Changes to a nanobody designed against a DUF2922 domain-containing protein

Target, a DUF2922 domain-containing protein: MPTTKTLRLTFVTSDNKKASINVPEAAGDLEEVQVRDAMDKIANANVFERKGVDLYTKAQSAQYIERTTTSVFNDSKSM

Starting nanobody (VHH), numbered sequentially along the chain: EVQLVESGGGLVQAGGSLRLSCVASGISLEYNETAWYRQPPGNERDWVATIIVTLAGYADSVKGRFTVSRDNAKNTLYLQMNSLEPEDTATYYCWDGYYEIWGQGTLVTVSS

In silico complex, binder last:
């Protein structure tokens, strides 16, 4: 049964909304200090912008997201 | 001009190792989401590994065998591939997620 684990990094935008970056299949035992350090580097660089909004201005949260997919049927191999 | 150029592909025996390089021009890779993908002959392009700053993730099929890294002074993304298997045969592509650009690809052939 496949289970995926994604580390989601959430930042505050310059227009005070949320933007996230996902690290797919990240190691499940990263420590808070490692994750905060990476996010702070992204925020301090402040080089990411879309449509006049700076995306990653301040680190807000980080969370692991686990998704387990249970197949009911899958006909892709018969195609 | 923004450009990614892969190199380091070639023919290698099963069990062997290769290191792929992706040199970026016109952008800095240091803070971008960057990744390696691969396209086996006759198949779709599959995700291999991602690195963001110091945080990395790997597809299950390559965990423990492949390592993604970056040299910021050379603005170069690397993929170290160990314990290669014939199933790793593919064209490998470098990708930058901020600019949404791809390199031209470098062919890796693993013979049994």

All structures and binding effects here are model predictions, and experiments might show something different.

1. Y31→L, in CDR1, leaves predicted affinity about the same. The tyrosine lies against target K41, A45 and F48, and leucine keeps K41 and F48 but not A45. Elsewhere, binder L55 picks up target V35, while binder Y98 loses its hydrogen bond to the backbone of target E49. A smaller hydrophobic side chain seems adequate here but offers no advantage, so the starting sequence remains the working design.

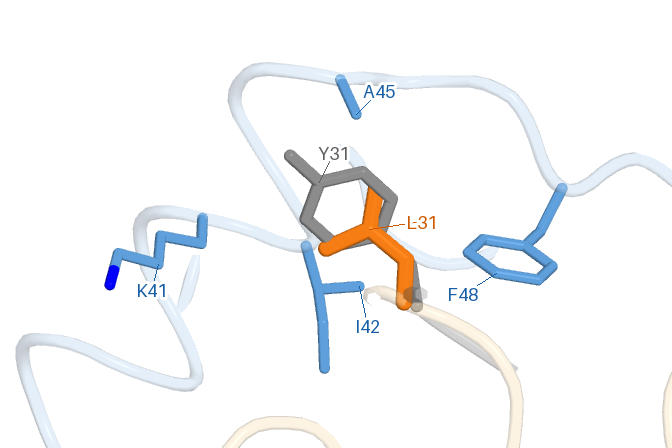
Y31→L beside target K41, I42, A45 and F48, with the old side chain in gray, the new one in orange and the target's residues in blue. Here and below, any dashes link polar atoms that lie close in one sampled model; the description keeps to bonds found in a majority of the models.

2. L55→F, in CDR2, gives a far poorer predicted binder. The leucine sits against a hydrophobic patch formed by target L9, V23 and A38. The variant cannot be placed reliably on the target, so its contacts are unknown, though a rigid ring may be too bulky for this spot. The working design keeps L55.

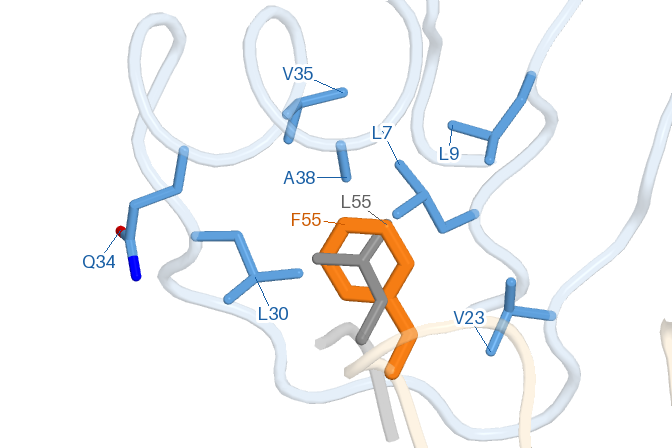
L55→F among target residues including L9, V23, V35 and A38.

3. With V53→L, also in CDR2, predicted affinity decreases. Valine rests on A38 and I42 in a helical part of the target. The predicted complex with leucine is too uncertain to show what replaces those contacts. One possibility is that the short, β-branched valine fits against the helix where a longer side chain does not. V53 stays.

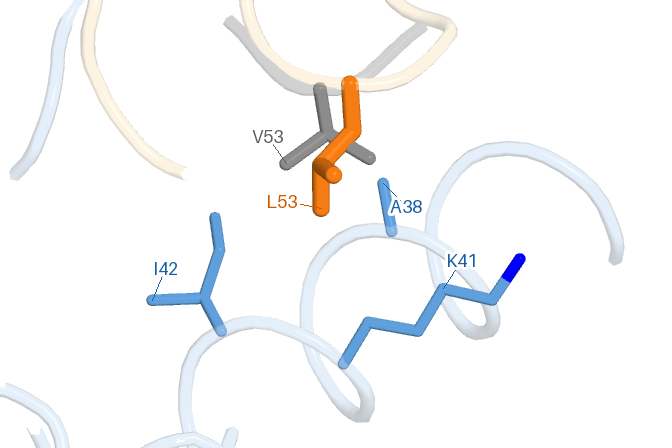
V53→L next to target A38, K41 and I42.

4. E33→K, in CDR1, improves the modelled interface greatly. Glutamate only grazes target I21 and N22, whereas lysine forms a hydrogen bond to the backbone of N22, in a target strand. Binder L55 meanwhile loses contact with target V23. Lysine's amine can donate a hydrogen bond to a backbone carbonyl, which a charged glutamate cannot, and that plausibly explains part of the gain. K33 enters the working design.

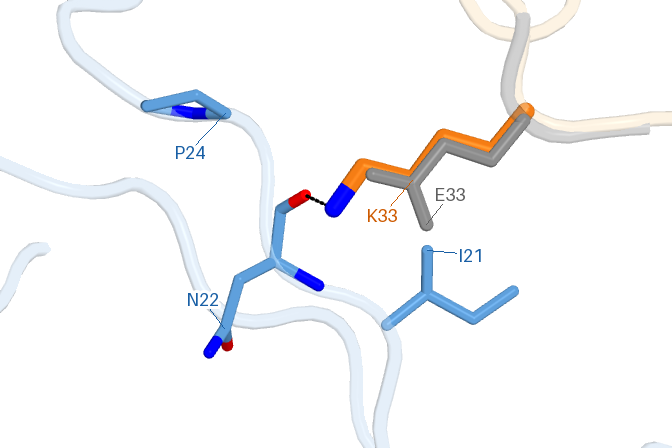
E33→K alongside target I21, N22 and P24.

5. K33→Y, at the same position, is far inferior by the score. Tyrosine also hydrogen-bonds to the backbone of target N22 and even adds contact with target P24, while the salt bridge between binder K63 and target E25 disappears. A bond to N22 is therefore not sufficient by itself. Lysine's positive charge or its slim, flexible shape may matter too, and K33 is retained.

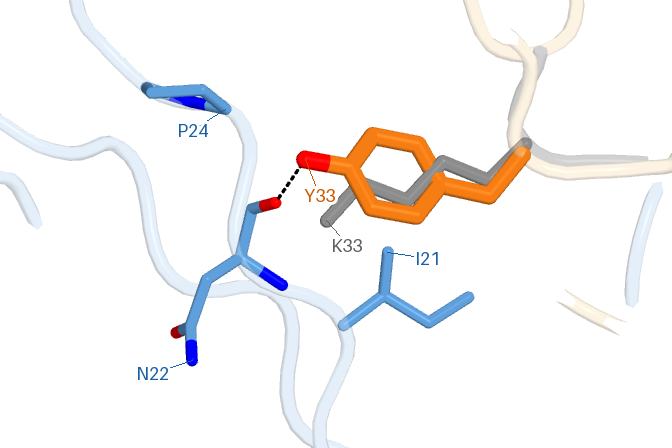
K33→Y with target I21, N22 and P24.

6. I52→V, in CDR2, increases predicted affinity. In the working design the isoleucine touches target I21 and I42. Valine keeps I21 and trades I42 for V23, and binder K33 now also rests against target I21. Removing one carbon may let this part of the nanobody settle more closely along the target strand. V52 is carried forward.

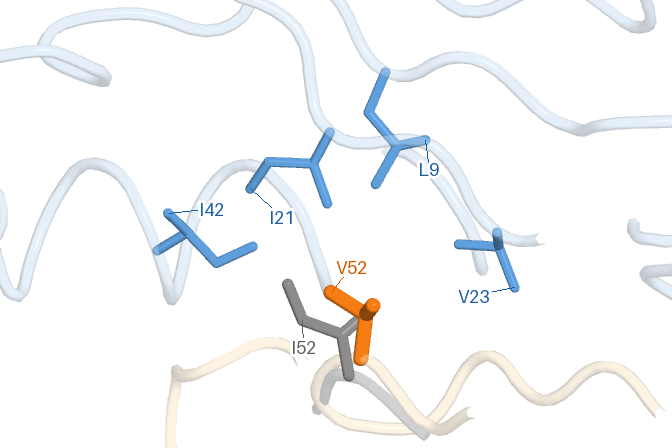
I52→V among target L9, I21, V23 and I42.

7. Y58→H, in CDR2, is about level by the score. Either ring makes only glancing contact with target P24 and E25, which suggests a position at the rim of the interface. Binder L55 gains a contact with target Q34, to no evident effect. The working design keeps Y58.

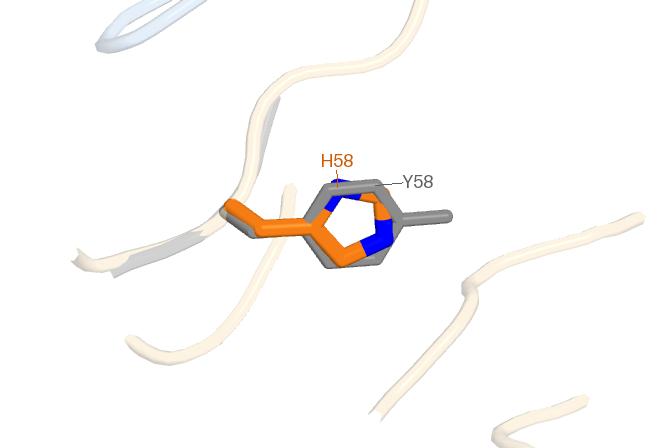
Y58→H, with no target residue near enough to be drawn.

8. After T50→V, in CDR2, the modelled interface is essentially as good as before. Both residues lie against target P24. They have nearly the same shape, with a methyl in valine where threonine has a hydroxyl, so this contact seems to depend more on shape than on polarity. T50 stays.

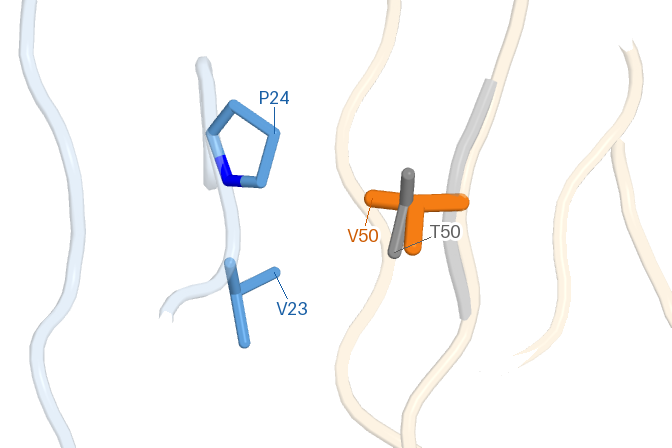
T50→V beside target V23 and P24.

9. A56→I in CDR2 and Y98→W in CDR3 together make a better predicted binder. Binder position 56 only skims target V23, E25, A26 and A27, before and after. Binder Y98 lies against target F48 and R50, and tryptophan extends that contact to the target's E49, L55 and Y56. The hydrogen bond from the binder backbone to target R50 survives, but the one to the E49 backbone is lost, as is the salt bridge from binder K63 to target E25. The larger indole covering more of these loop residues is a plausible explanation, although neither change is tested alone. Both join the working design.

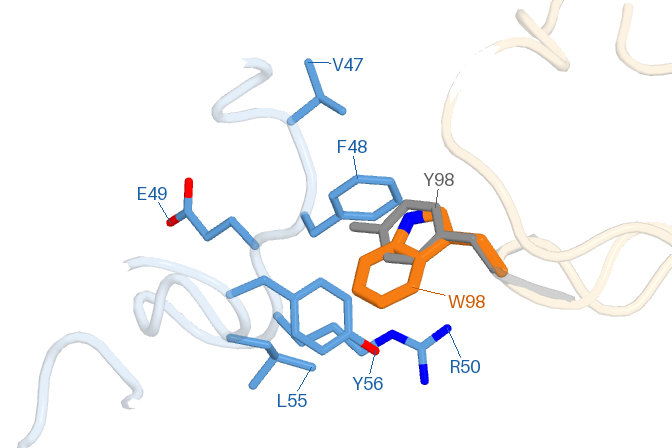
Y98→W against target V47, F48, E49, R50, L55 and Y56.

10. With G57→R, in CDR2, the modelled interface deteriorates sharply. Glycine hardly reaches target residues V23 to A26, whereas arginine contacts target P24, E25 and L30 and forms a salt bridge with E25. Its neighbours' contacts change too: binder W47 loses target E25, V52 loses target I21, V53 trades target A38 for K41, and L55 gains target L30 and Q34. Making room for a long side chain probably displaces CDR2, at a cost the new salt bridge cannot repay. G57 is kept.

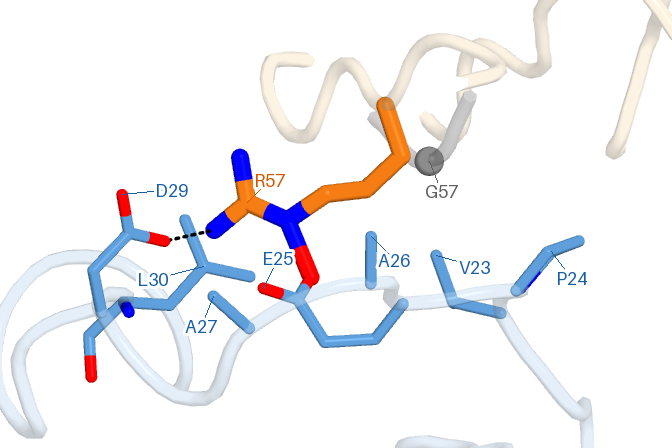
G57→R near target residues including V23, P24, E25 and L30.

11. Y58→E makes no appreciable difference to predicted affinity. Like tyrosine, glutamate merely brushes target P24 and E25. A negative charge might be expected to repel target E25, but the side chain is presumably too distant or too exposed to solvent for that to count. The change is not adopted.

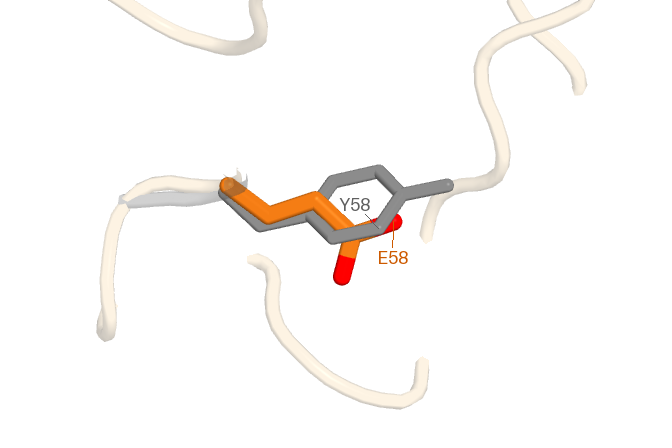
Y58→E, with no target residue within drawing range.

12. Y58→N yields a roughly equal predicted binder. Asparagine has the same marginal contact with target P24 and E25. Since aromatic, acidic and small polar residues all fare alike, this side chain appears to contribute little to the modelled interface. Y58 remains.

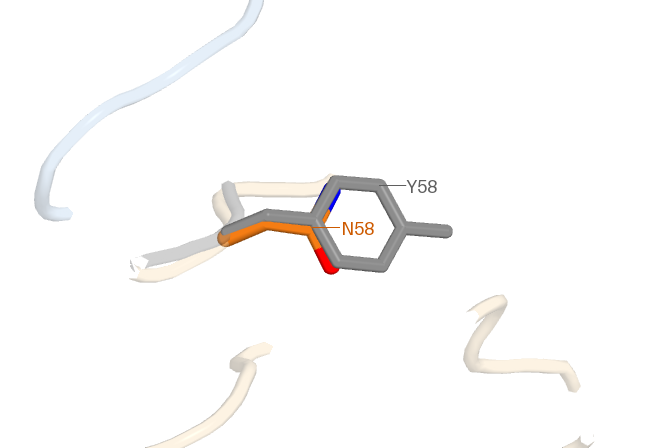
Y58→N, with no target residue close enough to appear.

13. Combining K33→N in CDR1 with I56→Y in CDR2 decreases predicted affinity steeply. Asparagine still touches target I21 but lacks the hydrogen bond to the N22 backbone, perhaps because it is too short. The new tyrosine scarcely meets target V23, A26 and A27, and binder W98 loses contact with target Y56. Giving up lysine is a reasonable suspect in light of variants 4 and 5, but the two changes cannot be separated here. Neither is kept.

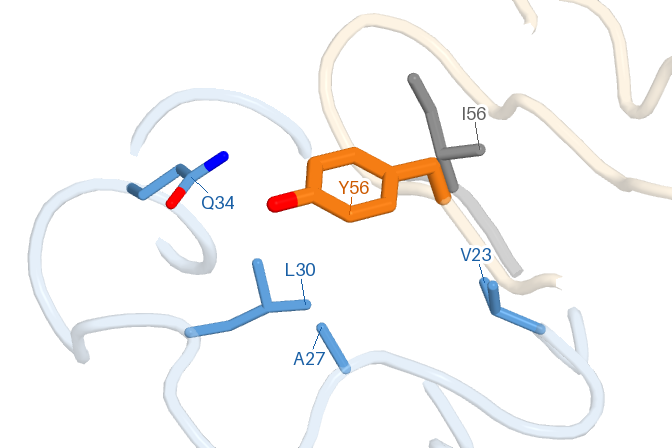
I56→Y near target V23, A27, L30 and Q34.

14. L55→F, now made on the current working design, is inferior by the score. Leucine contacts target L9, V35 and A38. Phenylalanine keeps these and adds target L7, V23 and L30, and the salt bridge from binder K63 to target E25 returns. The contacts alone do not explain the decline. Taken with variant 2, it suggests that the ring crowds this hydrophobic patch, so that touching more residues need not mean fitting better. The binder keeps L55.

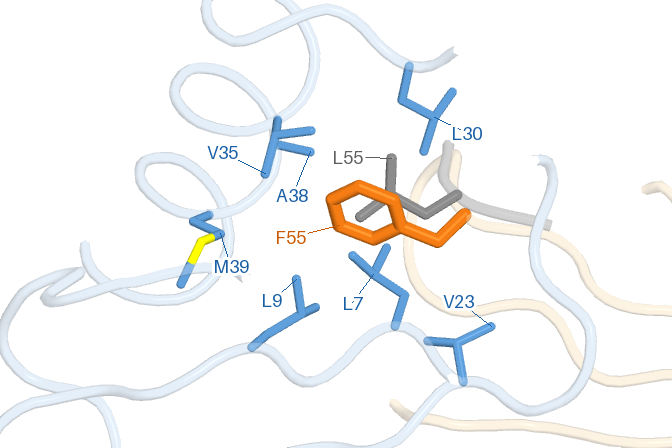
L55→F surrounded by target L7, L9, V23, L30, V35, A38 and M39.

15. I56→W in CDR2, paired with W98→E in CDR3, produces a much poorer predicted binder. At position 56, slight contact gives way to a hydrogen bond between the binder's backbone and that of target A27, and binder L55 gains target Q34. Glutamate at 98, however, retains only target F48, losing the target's E49, R50, L55 and Y56 along with the hydrogen bond to R50. Losing that broad aromatic contact could well outweigh the gains, though a bulky W56 may also do harm. I56 and W98 stay.

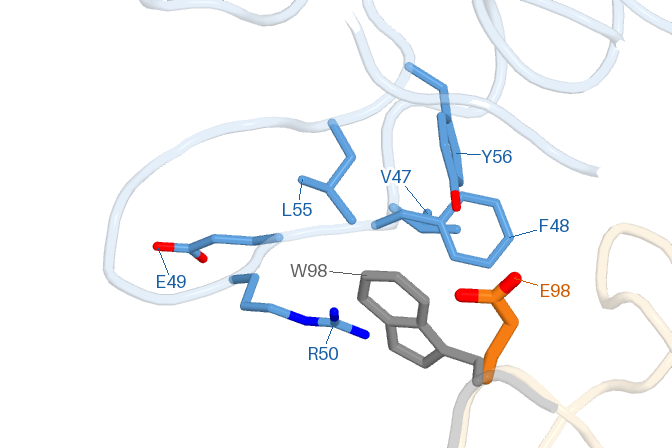
W98→E facing target V47, F48, E49, R50, L55 and Y56.

16. Y31→I, in CDR1, leaves the design about even by the score. As leucine does in variant 1, isoleucine holds on to target K41 and F48 and gives up A45. Salt bridges form from binder E30 to target K41 and from binder K63 to target E25, while binder W98 loses target Y56. These shifts may cancel out or may each be minor. The working design keeps Y31.

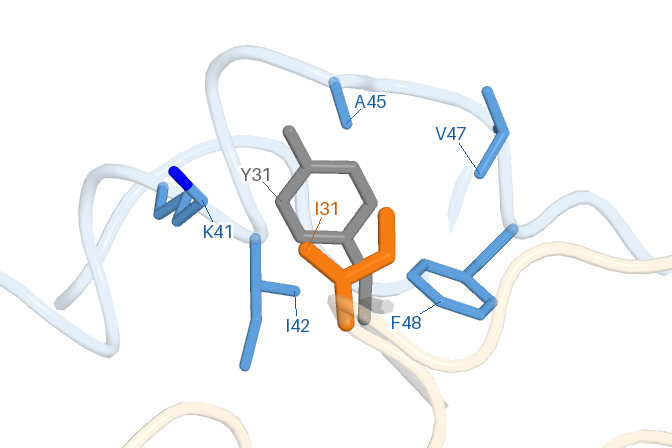
Y31→I beside target K41, I42, A45, V47 and F48.

The best design overall is variant 9, which carries E33→K, I52→V, A56→I and Y98→W. It is a far better predicted binder than the starting nanobody, and its interface is modelled with confidence.

Final sequence: EVQLVESGGGLVQAGGSLRLSCVASGISLEYNKTAWYRQPPGNERDWVATIVVTLIGYADSVKGRFTVSRDNAKNTLYLQMNSLEPEDTATYYCWDGWYEIWGQGTLVTVSS

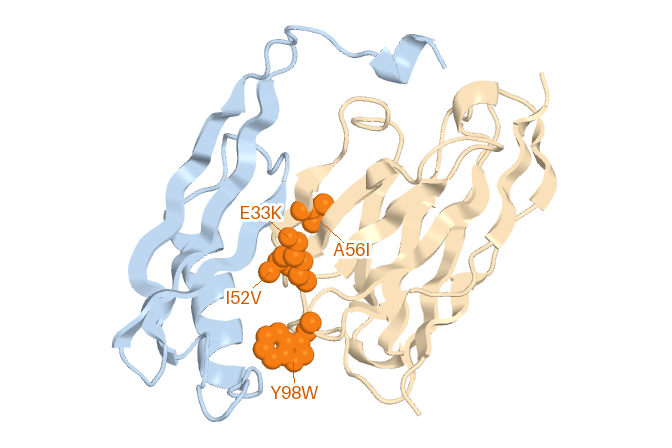
The whole final complex, with the target in pale blue, the binder in pale orange and the side chains that differ from the start as orange spheres.

Against this target, the predictions favor compact aliphatic side chains in CDR2, facing the hydrophobic strand and helix residues. Binder V52 meets target I21 and V23, V53 meets target A38 and I42, and L55 meets target L9, V35 and A38. In CDR1 they favor lysine at 33, lying along target I21 and hydrogen-bonding to the N22 backbone. In CDR3 they point to a large aromatic at 98, where tryptophan spans the target's F48, E49, R50, L55 and Y56, although that position is only ever changed together with binder position 56.

Other binder positions look more forgiving. Tyrosine, leucine or isoleucine at 31 can cover target K41 and F48, threonine or valine at 50 suits target P24, and 58 accepts every residue tried. Framework W47 also rests on target P24 and E25, and framework D60 sits near the like-charged E25, but neither is varied.

The predictions argue against extra bulk in the closely fitted part of CDR2, namely isoleucine at 52, leucine at 53, phenylalanine at 55 or arginine in place of G57. They also argue against replacing K33 and, less certainly, against giving up the aromatic ring at 98. Added contacts or a new salt bridge are not enough to increase predicted affinity here, and the fit of each side chain appears to matter more.